Substitutions in a minibinder against a DUF2171 domain-containing protein

A tryptophan on a helix near the C-terminus of the target, a DUF2171 domain-containing protein, met two helices of a 93-residue minibinder. All structures and binding outcomes here were computed from modelled complexes, not measured.

Target: MGRKKAKKEVEYEDPRDDLLSLFLKDLNGNVVGESIGVSGEKLVVKSEERFYLIPLSSVEKGEGELKVVNEVDWEKALKEGERWREKELDLLWGERSEGAG

Starting binder: SKEEQLKTLDFMEEILKRYEEFLKELKEKIKNKKSKKYKIIEWLEERIEILKEEIKIQKELVELGIDFKQSKINDQLIIINSKINNLEKYINQ

That tryptophan, W93, touched binder helices 1 and 3. Helix 3 also lay against the target's I36, F51, W84 and L89, while helix 2 reached its D17, L20 and S21. Each variant was built on, and compared with, the best design so far, called the parent sequence.

According to the prediction, Y90→F made the binder about as good as before at holding the target. This helix 3 ring kept its contact with target Y12 and added V10 and E11, so the hydroxyl appeared dispensable. The parent sequence stayed unchanged.

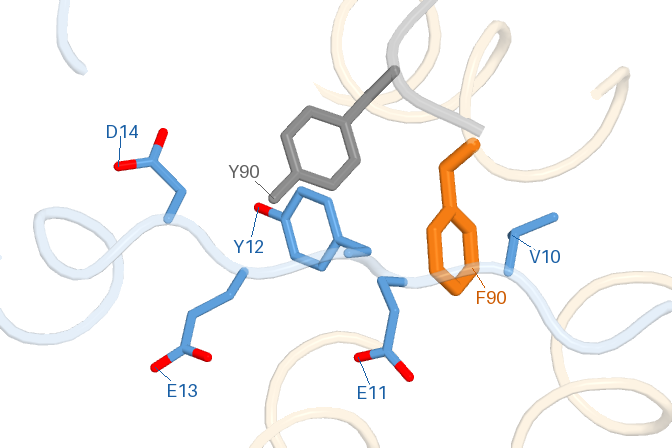
Y90→F near target V10, E11 and Y12, with the old side chain gray, the new one orange and target residues blue. Dashes in these pictures mark polar contacts in a single prediction; the text counts only contacts that most of the models share.

With I78→A, the modelled hold on the target was looser. In helix 3, isoleucine had nestled among target F51, W84, R85, E88 and L89, whereas alanine reached only W84 and R85, probably leaving the pocket underfilled. Binder N74 also lost its hydrogen bond to target W93. Despite new helix 1 contacts, the variant was dropped.

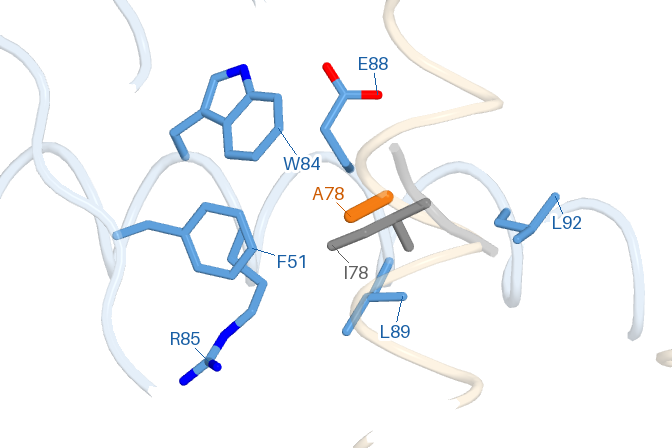
I78→A among target F51, W84, R85, E88 and L89.

The combination of K36→D and I78→F seemed to hurt predicted binding badly and was discarded. K36, in helix 2, had no steady partner, and the variant could not be placed reliably on the target. Phenylalanine may have been too bulky for the pocket, but neither substitution was tested alone.

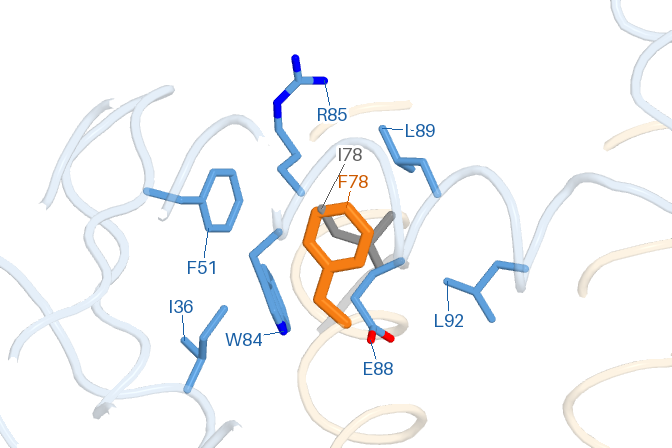
I78→F with target I36, F51, W84 and L89.

The variant carrying I78→Q and K83→N fell far below the parent sequence in the calculation. Glutamine hydrogen-bonded to the target's W84 backbone but lost F51. Further along helix 3, position 83 traded a salt bridge with target D17 for a hydrogen bond to the I36 backbone, and the binder shifted. Either a polar amide in a greasy pocket or the lost charge could have been costly. Neither substitution was kept.

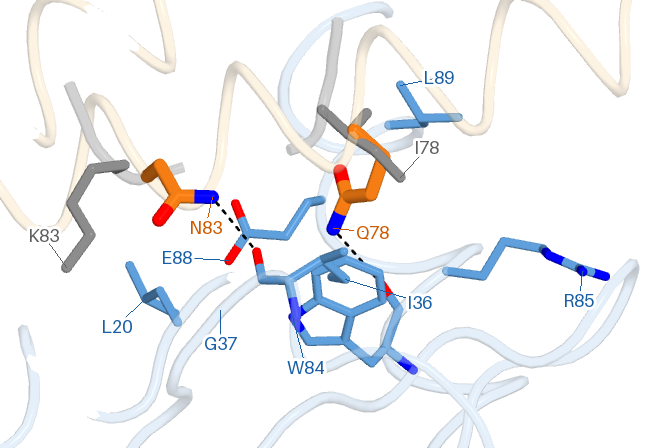
I78→Q and K83→N with target I36, W84, R85 and L89.

The binder was changed by M12→W, and predicted binding was impaired. The helix 1 methionine had rested on target W93, but the larger, stiffer tryptophan found no lasting contact. The hydrogen bond from binder N74 to W93 also disappeared, suggesting a disturbed fit around that ring. M12 stayed.

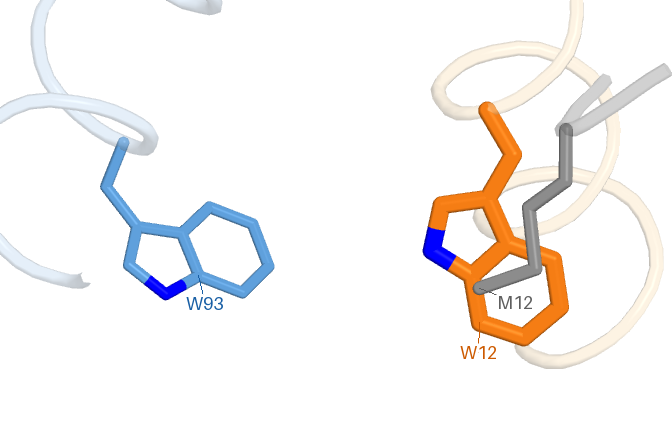
M12→W beside target W93.

When the binder took on I79→V, its expected engagement with the target was enhanced. Valine, one carbon smaller, kept helix 3 against target I36 and F51 and added K46. The pose shifted: binder T8 reached target W93, and binder K36 and I40 engaged target L20, while binder W43 let go of L20 and S21. The smaller side chain may have let the helix settle better against the strands. This variant became the parent sequence.

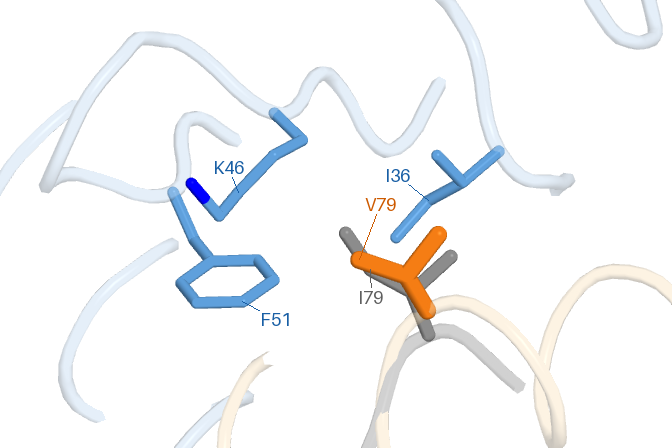
I79→V with target I36, K46 and F51.

By the prediction, K37→E with K83→H made the binder worse at holding the target. In helix 2, a hydrogen bond to the target's Y12 backbone gave way to a glutamate beside the like-charged D17. Binder K83, which by now bonded to target S21 and E34 and touched L20 and I36, kept only I36 as histidine. Repulsion and lost polar bonds were both plausible causes, and both lysines stayed.

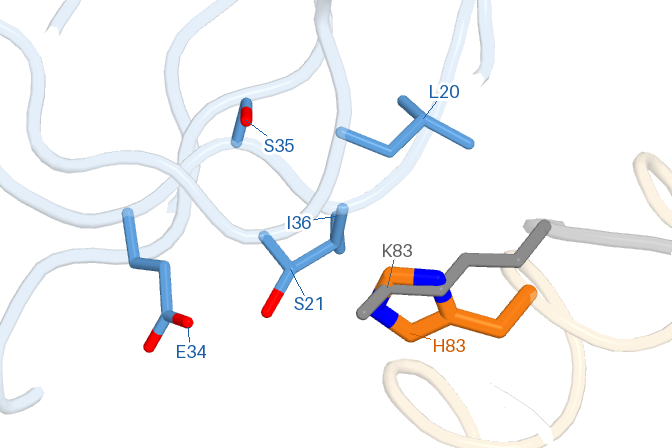
K83→H with target L20, S21, E34 and I36.

After I78→M, the computed hold was far looser. Methionine gained target R85 but lost F51, and binder N74 again lost its bond to target W93. Hydrophobicity alone seemed insufficient for this pocket, which may favor the branched shape of isoleucine. I78 was retained.

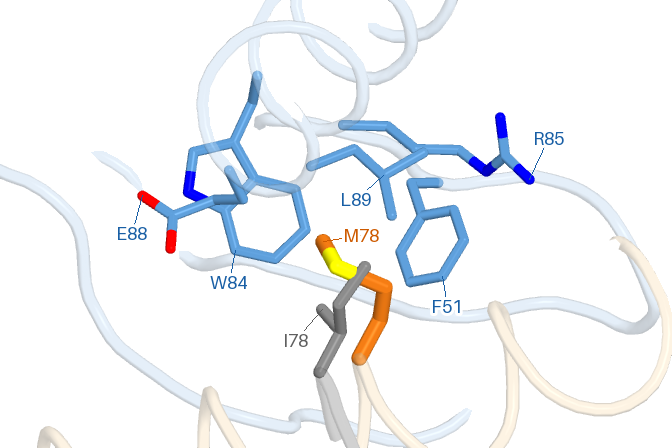
I78→M among target F51, W84, R85, E88 and L89.

Together, F11→L and K31→Y seemed to do little in the model and were not adopted. Leucine covered target W93 from helix 1 as phenylalanine had, and binder I15 joined it. The loop tyrosine only grazed target K8, where the lysine had lacked a steady partner.

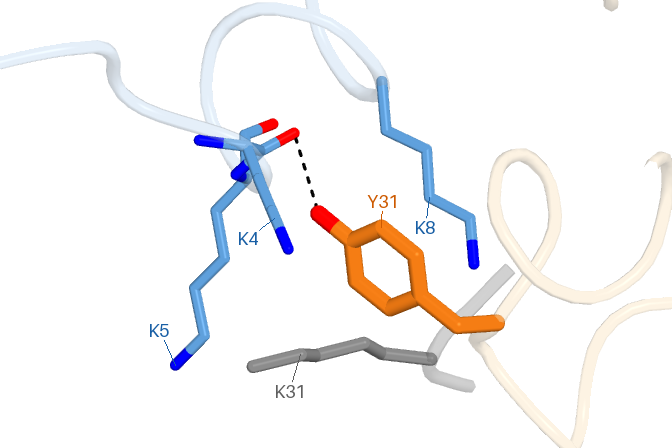
K31→Y near target K4, K5 and K8, with the old binder laid onto the new pose.

The R18→K variant roughly matched the parent sequence in predicted binding. Both side chains are positive, and neither engaged the target steadily from this helix 1 position. R18 stayed.

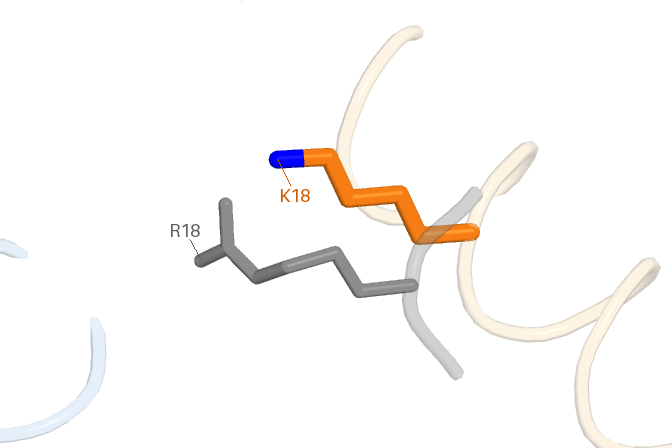
R18→K, with no target residue close enough to draw.

The binder received S35→Q and Q70→A, and a large predicted impairment followed. Loop residue S35 had brushed target E13, and Q70 in helix 3 had brushed W93. Both contacts vanished, the binder shifted to meet target V10 and E11, and its I78 came off target F51. Such faint original contacts did not readily explain so large a loss. The pair was dropped.

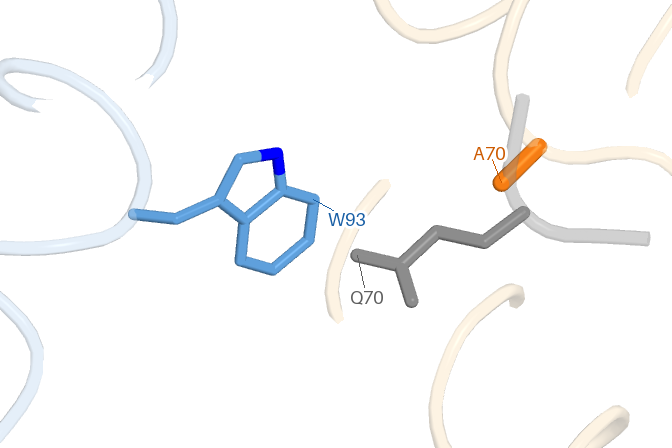
Q70→A beside target W93.

With N86→K in place, engagement was expected to be greatly impaired. The helix 3 asparagine had lain against target L20 and G37 and hydrogen-bonded to the V38 backbone. Lysine instead formed salt bridges with target D14 and D17, close to the positive R16. The binder moved, and its S82 lost a hydrogen bond to the target's I36 backbone. The long, charged side chain probably drew the helix out of position. N86 stayed.

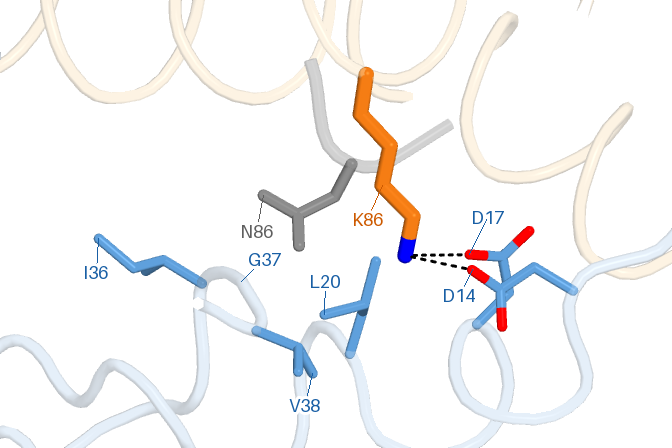
N86→K with target D14, D17, L20, G37 and V38.

According to the prediction, T8→D with Y90→I made the binder better at holding the target. Aspartate kept the helix 1 contact with target W93. Y90, by then touching target D18 and bonded to the D14 backbone, became an isoleucine that only skimmed R16 and D17. The contacts did not explain the gain, and neither substitution could be credited alone. Both entered the parent sequence.

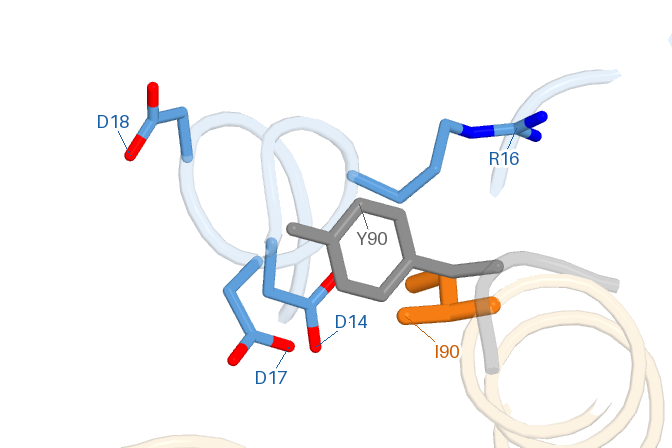
Y90→I near target D14, R16, D17 and D18.

K56→E left the modelled hold neither clearly tighter nor looser. This helix 2 position had no steady target contact with either charge, and the substitution was not carried forward.

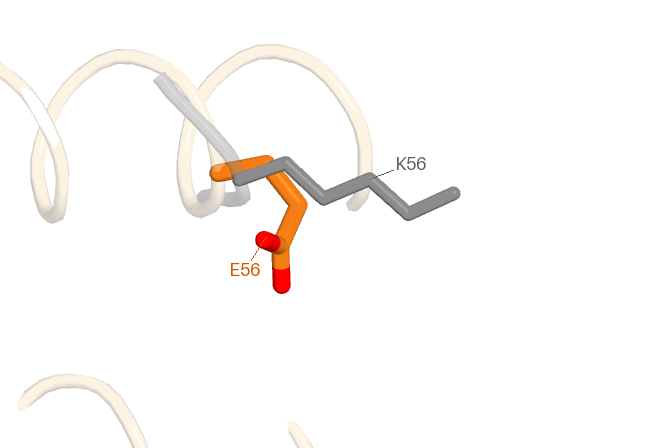
K56→E, with no target residue near enough to show.

The E4→K substitution seemed to do next to nothing for predicted binding. Early in helix 1, lysine reached A100 at the target's tail, where glutamate had no stable partner. This peripheral contact apparently added little, and E4 stayed.

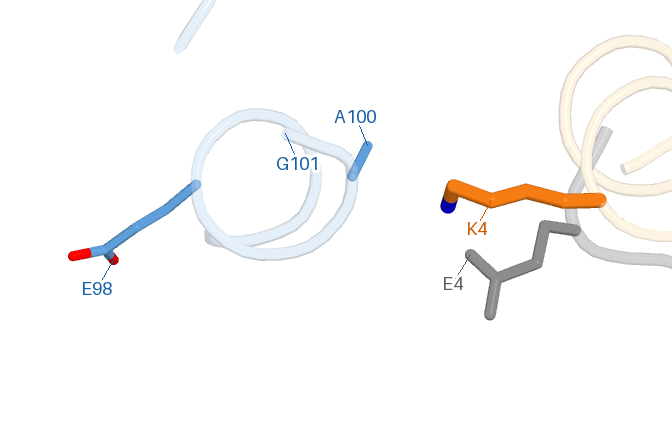
E4→K near target E98, A100 and G101.

The variant with F11→W and K37→I stood about level with the parent sequence in the calculation. Tryptophan kept target W93, added E95 and R96, and hydrogen-bonded to the L92 backbone. Meanwhile, binder I15 and L77 came off L92, and position 37 lost a faint contact with target D17. Gains and losses may have cancelled, and neither substitution was kept.

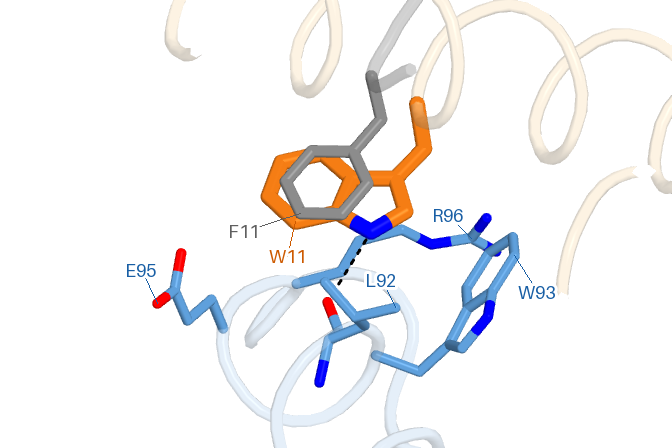
F11→W with target L92, W93, E95 and R96.

The binder was changed by N86→A, with little net effect on computed binding. Alanine still touched target L20 but gave up G37 and the V38 hydrogen bond. That bond therefore looked dispensable, suggesting that lysine had suffered here for its size or charge. The parent sequence kept N86.

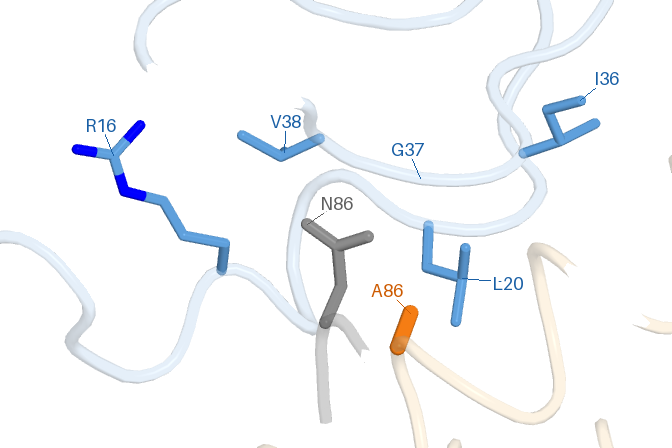
N86→A with target L20, I36, G37 and V38.

When the binder took on E4→R, its predicted engagement was roughly preserved. The previously unengaged position now lay near the like-charged target R96, and binder I90 settled against target D17. Neither appeared to matter much overall, and the variant was not adopted.

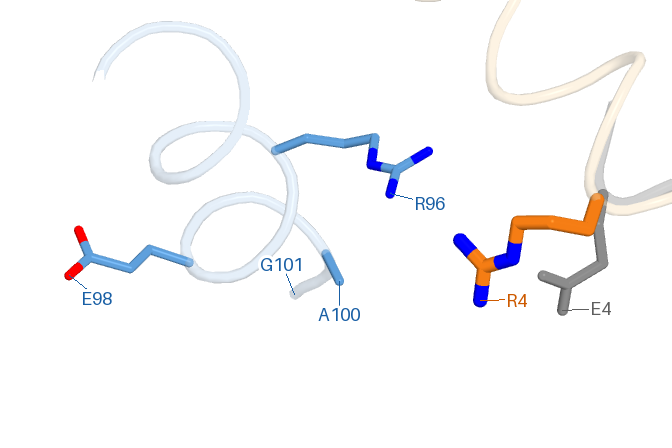
E4→R near target R96, E98, A100 and G101.

The best design carried T8→D, I79→V and Y90→I. It was predicted to bind better than the starting binder, with a confidently modelled interface.

Final binder: SKEEQLKDLDFMEEILKRYEEFLKELKEKIKNKKSKKYKIIEWLEERIEILKEEIKIQKELVELGIDFKQSKINDQLIVINSKINNLEKIINQ

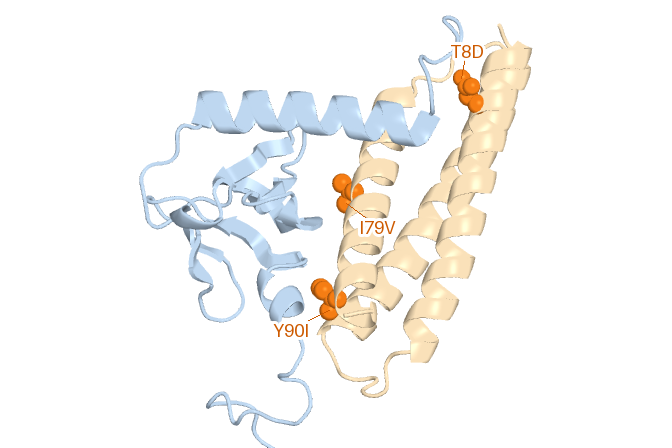
The final complex, with the target pale blue, the binder pale orange and side chains that differ from the start as orange spheres.

The predictions favored a binder anchored by helix 3. Position 78 did best with isoleucine, seated among target F51, W84, E88 and L89, and position 79 did better with valine than isoleucine against target I36, K46 and F51. Around this core, binder N74 bonded to target W93, D75 to target R85, S82 to the target's I36 backbone, and K83 to target S21 and E34, although none of these polar residues was tested alone. Binder K36 and I40 held target L20 from helix 2. On helix 1, the models favored nonpolar cover for target W93, with methionine at position 12 and apparently more freedom at 11. Position 86 accepted a short side chain, either asparagine or alanine, while D8 and I90 were supported only as a pair.

The predictions argued against alanine or methionine at binder position 78, tryptophan at 12 and lysine at 86. Paired substitutions also cast doubt on aromatic or polar residues at 78, an acid beside target D17, and replacing binder K83, S35 or Q70. Keeping helix 3 closely fitted to the target appeared to count for more than adding salt bridges at the edges.